The starting design was a 66-residue minibinder, two helices followed by a loop, that lay against the strands and an adjoining loop of its target, a DUF5666 domain-containing protein from Verrucomicrobiales. All structures and binding effects described here came from computation, not from measurement.

Target sequence: MNVYIAIISLTIVSSNTVFSAVPPMSPKELKESSDFVITGKVIGVSSKISKSKVEKSIGIHRDKIFKIVIKVKSVSKGEAIKVGQQITIGAWQASVRIPPIPGPQGNYPIPNKGDFVKAYLHKKSENNYTLLHPNGFKINNK

Starting design: SKMMTRMLEALDLILAAIFVTLMIIFLRLYQKTGKEKYKRLFDETERLKEESDKLFENIPFPPENQ

A model of the two together, with the target as the first chain:
């Protein structure tokens, strides 16, 4: 077996590194790390499967990408989001990992349409925000 | 449409599974036999997988849940 085959074989084994689940952040950590903290009603959720941005290797790496639209009820941190504004929040979860990795990857929980949530956000672009990983949503349905 | 998105997602995964399976087969055959043709087949299959992944990178979001 030449060096090229040995490198490919070793890369396959080595590139199967296990991605461990990220531990949840405390409410204090979430607030301190976020650009915005808001509450609101989820008015829409859609999802699609996309290629993961993980480095290429032999395998299948797909993420479920969420687009979550929220009508803002209150803002407790950050100035650019206003009450009544509709914002789009991006989130993700691992969908396919081959070879598999242990534990959940991505954002948990993901809300449903009609849920009331608290959300901890980074700004991505105008009206588009990303959720703090891994527990940037808190579902408060009452 | 939501059905269109789900069909494209399924096709993407099916093609990825076919290409990865072929890559593993050709890698094993190259390791077993040392024949250069299996290295070429592995490399070509990897290129096809990359092209397939690019083809499916822009699957649209379906309509939001009602």
């Amino acid at each position: 077996m030449n060096v090229y085959i040995a490198i490919i074989s070793l890369t396959i084994v080595s590139s199967n590194t296990v991605f461990s689940a990220v531990p949840p952040m405390s409410p204090k950590e979430l607030k301190e790390s976020s650009d915005f903290v808001i509450t609101g009603k989820v008015i829409g959720v859609s999802s699609k499967i996309s290629k993961s941005k993980v480095e290429k290797s032999i395998g299948i790496h797909r993420d479920k990408i969420f687009k979550i639209v929220i009508k803002v009820k209150s803002v407790s941190k950050g100035e650019a989001i206003k009450v009544g504004q509709q914002i789009t929040i991006g989130a993700w979860q691992a969908s396919v990992r081959i070879p598999p990795i242990p534990g959940p990857q991505g954002n948990y929980p993901i809300p449903n349409k009609g849920d009331f949530v608290k959300a901890y956000l980074h700004k991505k672009s105008e009206n588009n925000y990303t959720l703090l990983h891994p527990n940037g949503f808190k579902i408060n349905n009452k | 449409s939501k059905m269109m998105t789900r069909m494209l997602e399924a096709l993407d995964l099916i093609l990825a599974a076919i290409f990865v399976t072929l890559m593993i087969i050709f890698l094993r055959l190259y390791q077993k036999t040392g024949k250069e043709k299996y290295k070429r087949l592995f490399d070509e299959t990897e290129r096809l997988k990359e092209e397939s992944d690019k083809l499916f990178e822009n699957i649209p979001f379906p309509p939001e849940n009602q």

On the binder's first helix, R6 and E9 hydrogen-bonded to the backbone of target S47 and I49, respectively, and D12 formed a salt bridge with target R62. Binder A16 and V20 rested on target I60, while binder I24 and F42 covered target I58. On the second helix, D53 paired with target K51 and R62. In the binder's loop, F61 lay across two target strands, at S46 to K48 and I65 to K67.

The first mutant, E9W with D53N and N65W, was predicted to bind far more weakly. It gave up the charge that paired with target K51 and R62 and put bulky rings where polar side chains had bonded to the backbone of target I49 and V45. It could not be placed reliably, so the cause remained open.

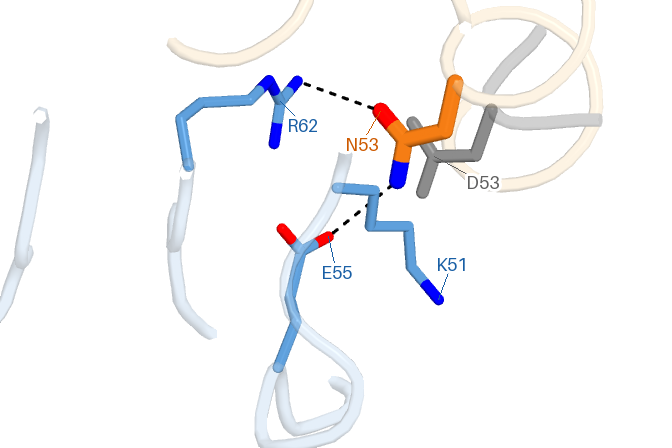
Binder replacement D53N, with the old side chain in gray, the new one in orange, and target K51, E55 and R62 in blue. Throughout, dashed lines are the polar contacts of just the one model drawn; the text goes by what most predictions agree on, which may be fewer bonds.

A16D with P63D was computed to be favorable. On the first helix, D16 traded alanine's contact with target I60 for a salt bridge to target R62. In the loop, where proline had only grazed target S46, D63 hydrogen-bonded to it and paired with target K67. The pose shifted, and binder E64 also reached K67, while binder D53 let go of R62. Both new carboxylates probably suited this basic surface, and the mutant became the parent sequence.

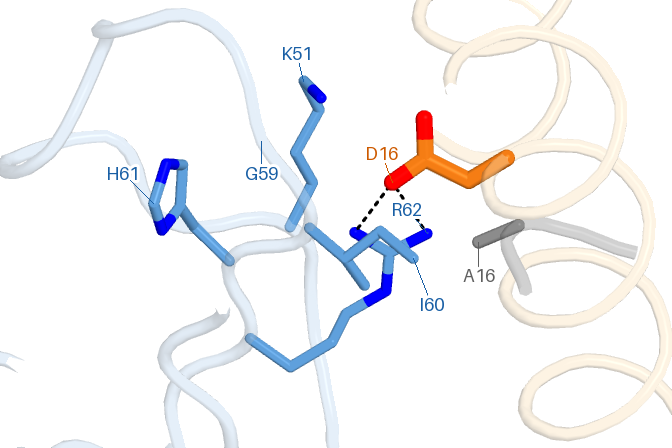
A16D beside target K51, I60 and R62.

The mutant E9D with I59P was predicted to bind much more weakly than the new parent sequence. Aspartate, one carbon shorter, lost glutamate's hold on target K48 and I49. Proline, which has no amide hydrogen, lost the loop's backbone hydrogen bond to target K48. Either loss could have mattered.

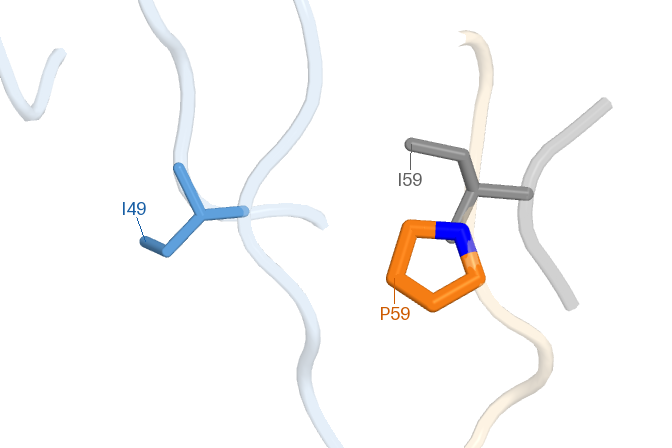
I59P beside target I49.

Together, E9P, R28E and E64D were computed to be strongly unfavorable. The old residues had engaged target K48 and I49, the T11 backbone, and K67, respectively, and none of the new ones kept a stable contact in the shifted pose. Proline may also have distorted the first helix.

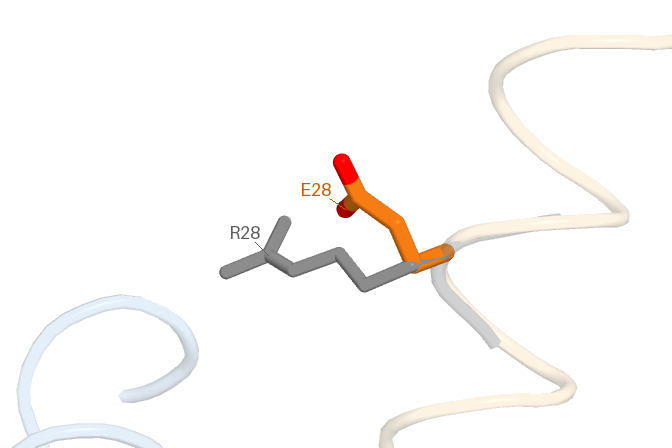
R28E, with the old binder laid onto the new pose and no target residue near enough to draw.

A mutant carrying E9L, F61A and D63F was predicted to bind more weakly. Leucine lost the bond to the target I49 backbone, and alanine only brushed target K48. As the pose shifted, binder F63 took over most of the surface that F61 had covered, giving up aspartate's polar contacts with target S46 and K67. This suggested that the patch attracts a ring, although the exchange did not offset the losses.

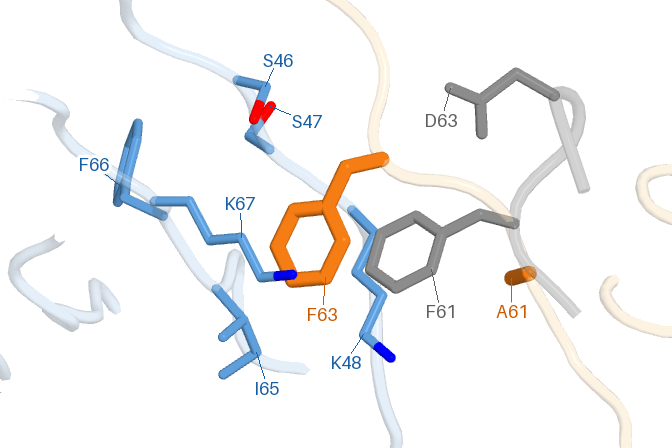
D63F and F61A at target S46 to K48 and I65 to K67, with the old binder laid onto the new pose.

E9Q, D53S and F61W were computed to be very unfavorable as a set. Glutamine matched glutamate's length but did not keep its contacts, and serine still touched target K51 without the salt bridge. Tryptophan, perhaps too large for the phenylalanine site, lay against target I49 instead, and the loop lost its backbone bond to target K48.

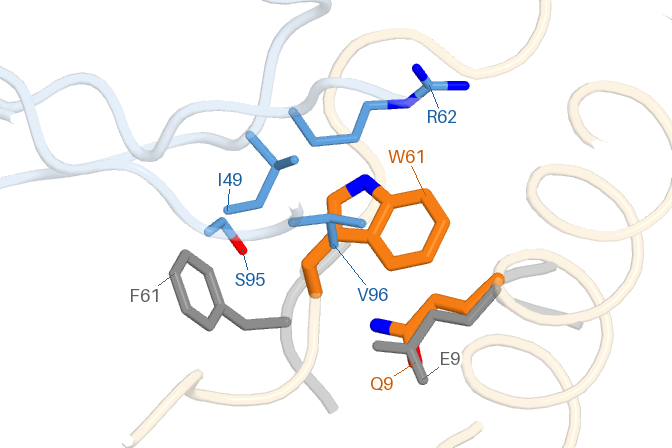
F61W and E9Q with target I49, R62, S95 and V96, the old binder laid onto the new pose.

With T5I, L13M and A17L, all on the first helix, the binder was predicted to bind far more weakly. Position 5 lost a marginal contact with target K48, but light contacts grew closer for binder M13 on target R62 and binder L17 on target Y4 and I60. The local packing did not explain the result, though the distant binder D63 lost its bonds to target S46 and K67.

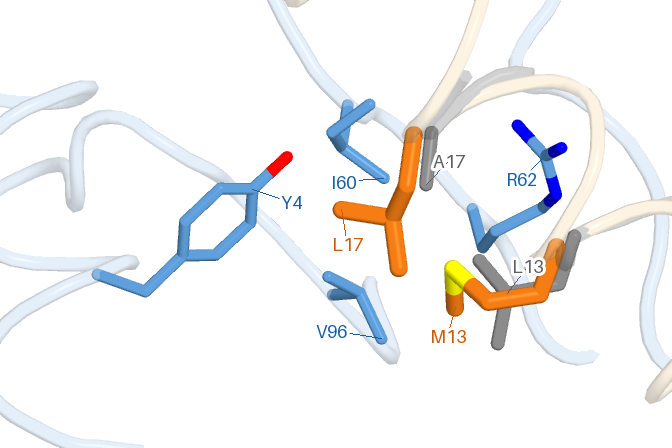
L13M and A17L among target Y4, I60, R62 and V96.

The combination of R6L, D12Y and F61Y was computed to be highly unfavorable. Binder R6 had been peripheral, whereas D12 had held target R62 through a salt bridge and a backbone hydrogen bond, and F61 had covered the strands. Losing the D12 charge was a plausible cause, but there was no trustworthy pose to confirm it.

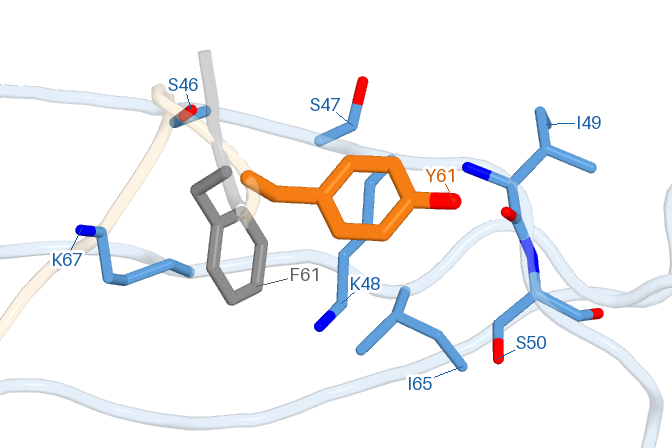
F61Y near target S46 to S50, I65 and K67, with the mutant laid onto the earlier design's pose.

The mutant A17V, K49D and D53S was predicted to bind more tightly. On the second helix, K49 had placed a positive charge next to target K51, and D49 turned that repulsion into a salt bridge, while S53 gave up the old bridge to the same lysine. Valine sat more fully on target I60 than alanine had. The charge reversal was a likely contributor, though it was not tested alone. All three replacements entered the parent sequence.

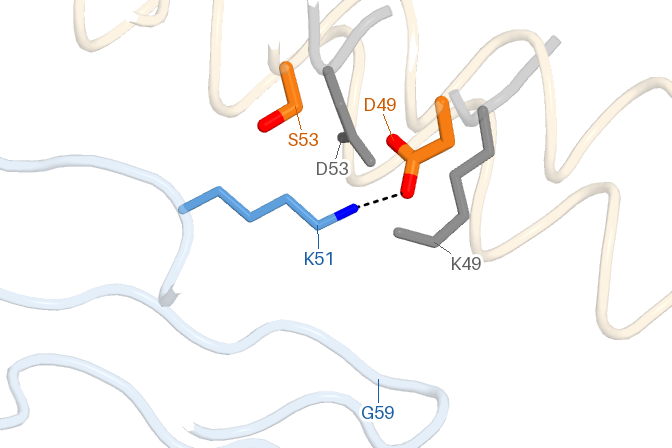
K49D and D53S beside target K51 and G59.

R6F, L13I, Q31E and D63L together were computed to be strongly unfavorable. Isoleucine kept leucine's contact with target R62, while positions 6 and 31 made no lasting contact. Binder L63 lost aspartate's bonds to target S46 and K67, and binder E64 also parted from K67 as the pose moved, so a loosened loop was a reasonable explanation.

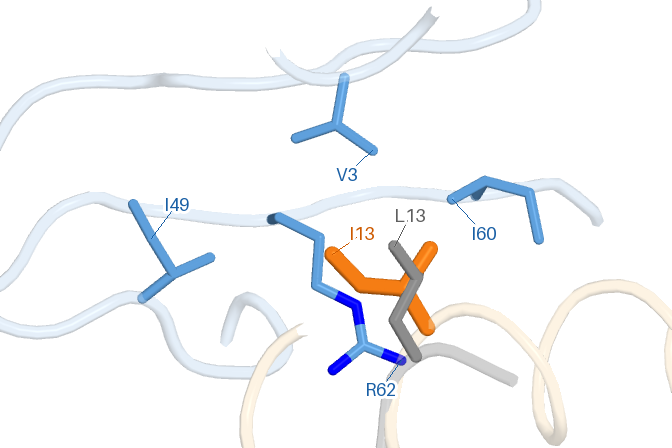
L13I among target V3, I49, I60 and R62.

I59T with F61Y was computed to be roughly neutral, and the parent sequence was kept. Threonine preserved the backbone hydrogen bond to target K48. Tyrosine stayed on target S46 to K48 and K67 but no longer reached I65 or F66, while binder E57 gained a backbone bond to K48. The site apparently had room for the hydroxyl.

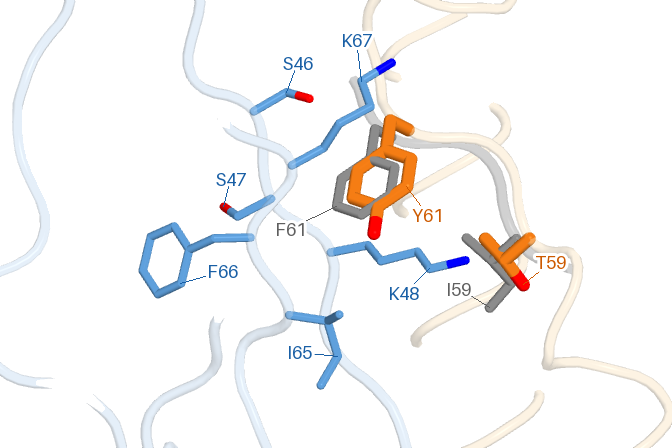
F61Y and I59T at target S46 to K48 and I65 to K67.

Pairing F42L with F61H gave a mutant predicted to bind much more weakly. On the second helix, leucine lost phenylalanine's contact with target I58. The smaller, more polar histidine left the two-strand patch for target I49, and in the altered pose binder E9 lost its grip on target K48 and I49. Two separate hydrophobic anchors seemed to have weakened at once.

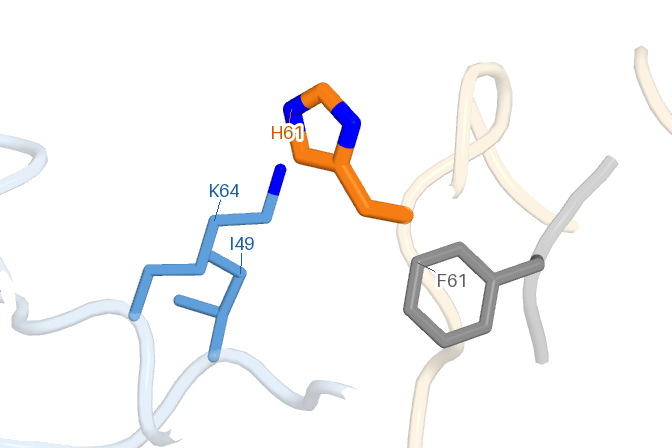
F61H near target I49 and K64, with the old binder laid onto the new pose.

E9Q, L27V and F61Y were computed to be very unfavorable, and no dependable pose emerged. Binder L27 had made no stable target contact, and tyrosine at 61 had been tolerated in this parent sequence. Suspicion therefore fell on losing the glutamate that bonded to target I49, although valine could also have weakened the first helix.

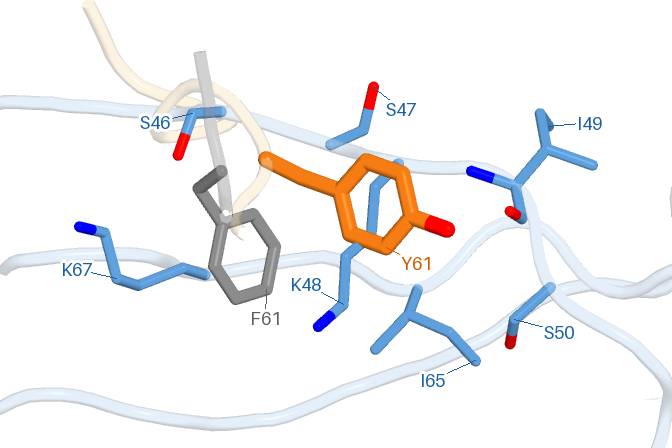
F61Y by target S46 to S50, I65 and K67, with the mutant laid onto the earlier design's pose.

The mutant Q31H with E64D was predicted to bind about as tightly as the parent sequence and was not carried forward. Position 31 stayed clear of the target, and the shorter acid at 64 kept the salt bridge to target K67 with less packing. Charge seemed to matter more than length there.

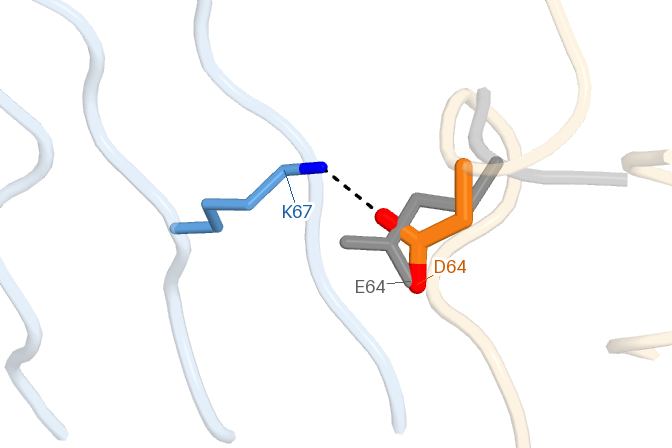
E64D beside target K67.

With L13E, I24V, R28K and Q31M, the binder was predicted to bind far more weakly. Of these first-helix residues, only L13 had made a substantial contact, against target R62, while I24 had skimmed target I58. An acid near arginine might have looked attractive, but position 13 may have needed a nonpolar surface. The pose was too uncertain to tell.

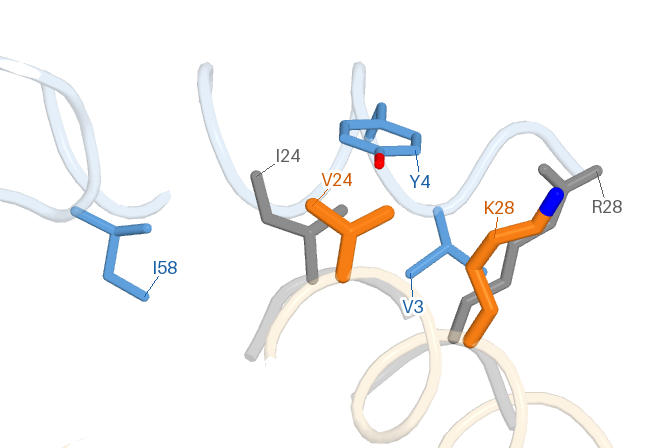
I24V and R28K near target V3, Y4 and I58, with the mutant laid onto the earlier design's pose.

T21I, E46K and F61Y were computed to make little difference, leaving the parent sequence unchanged. Helix positions 21 and 46 had no persistent target contact before or after. Tyrosine covered phenylalanine's site except for target I65, again behaving as a near equivalent.

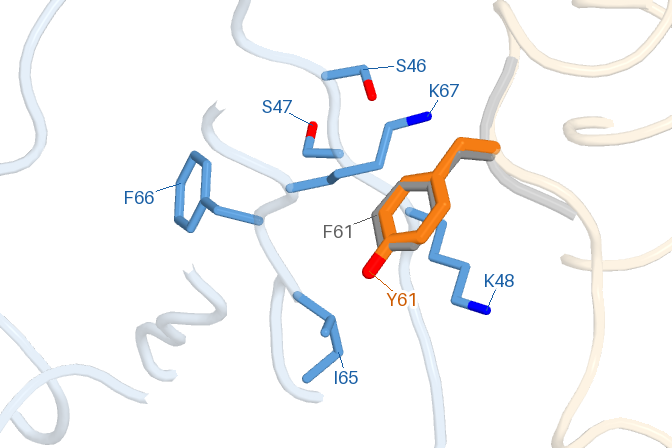
F61Y against target S46 to K48 and I65 to K67.

A mutant with I24L, Q31M and F61I was predicted to bind more weakly. Leucine sat closer on target I58, and methionine just reached target I7. Isoleucine retained most of the ring's partners but lost target F66, while binder D63 and E64 lost bonds to target S46 and K67, respectively. A branched side chain may have seated the loop less well than a flat ring.

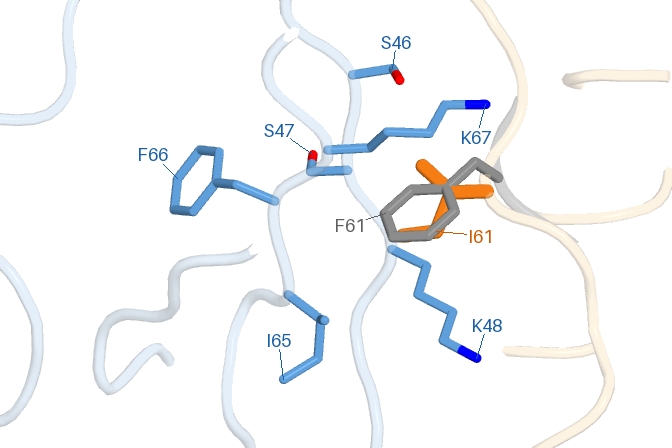
F61I against target S46 to K48 and I65 to K67.

K54D, I59T, F61Y and P62V were computed to be favorable and passed into the parent sequence. Binder D54, like the lysine before it, stayed off the target. Binder T59 added packing against target K48, and Y61 occupied the aromatic site. Where proline had only skirted the strand, V62 formed a backbone-to-backbone hydrogen bond with target S47, plausibly because valine has the amide hydrogen that proline lacks. Since I59T with F61Y had been neutral, the gain appeared to need P62V, K54D or both.

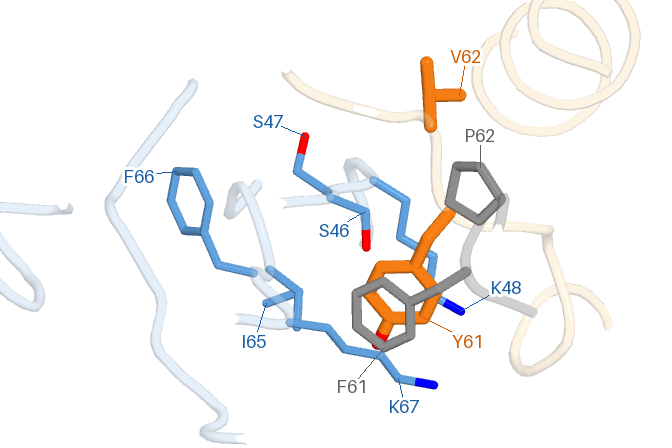
F61Y and P62V along target S46 to K48 and I65 to K67.

T59W with D63M was predicted to bind much more weakly. Tryptophan kept the backbone bond to target K48 but lost threonine's packing on it. Methionine only grazed target G44 to S46, much as aspartate had grazed V45 and S46 in this parent sequence. These small contact changes did not account for so large a drop.

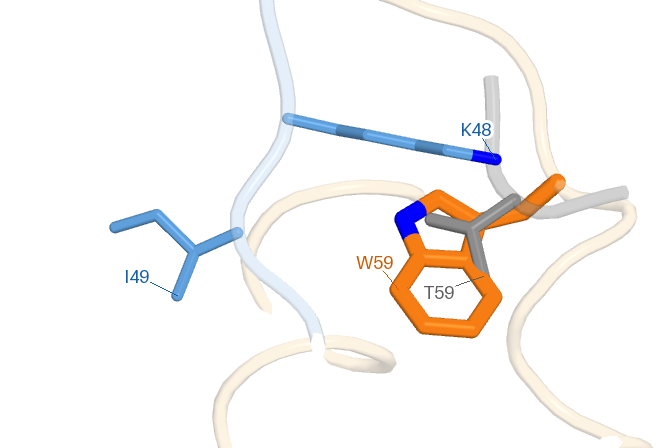
T59W beside target K48 and I49.

The best design overall carried A16D, A17V, K49D, D53S, K54D, I59T, F61Y, P62V and P63D, and was predicted to bind far more tightly than the start, with a confidently modelled interface.

Final design: SKMMTRMLEALDLILDVIFVTLMIIFLRLYQKTGKEKYKRLFDETERLDEESSDLFENTPYVDENQ

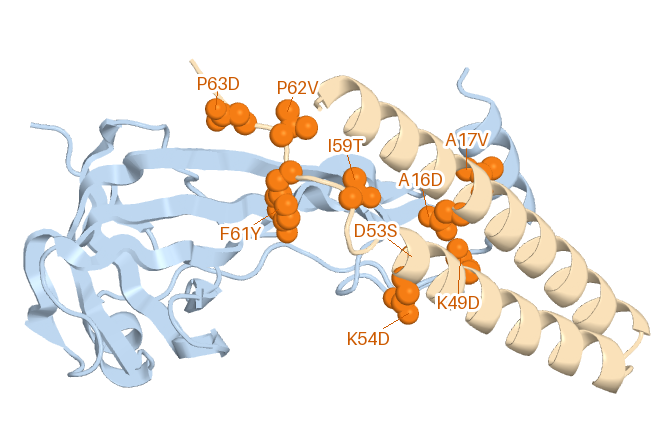
The final complex, with the target in pale blue, the binder in pale orange, and side chains that differ from the start as orange spheres.

The predictions favored acids facing this target's basic residues, with binder D12 and D16 at target R62 and binder D49, in place of lysine, at target K51. They also favored nonpolar cover for the target's I58 to I60 loop, supplied by binder V17, V20, I24 and F42. The binder's loop did best lying along the target strand, with backbone bonds from positions 57 and 59 to target K48, from V62 to target S47, and from E64 to target V45. Phenylalanine or tyrosine at binder position 61 suited the patch across the two strands, and the acid at binder position 64 found a target lysine, K64 in the final design.

The predictions also favored keeping binder E9, which reached the target I49 backbone, along with binder L13 and D63, since every mutant that replaced one of them fared worse. They argued against proline or tryptophan at binder position 59, and against alanine, isoleucine, histidine or tryptophan at 61. Because replacements always came in groups, each of these preferences remained an inference.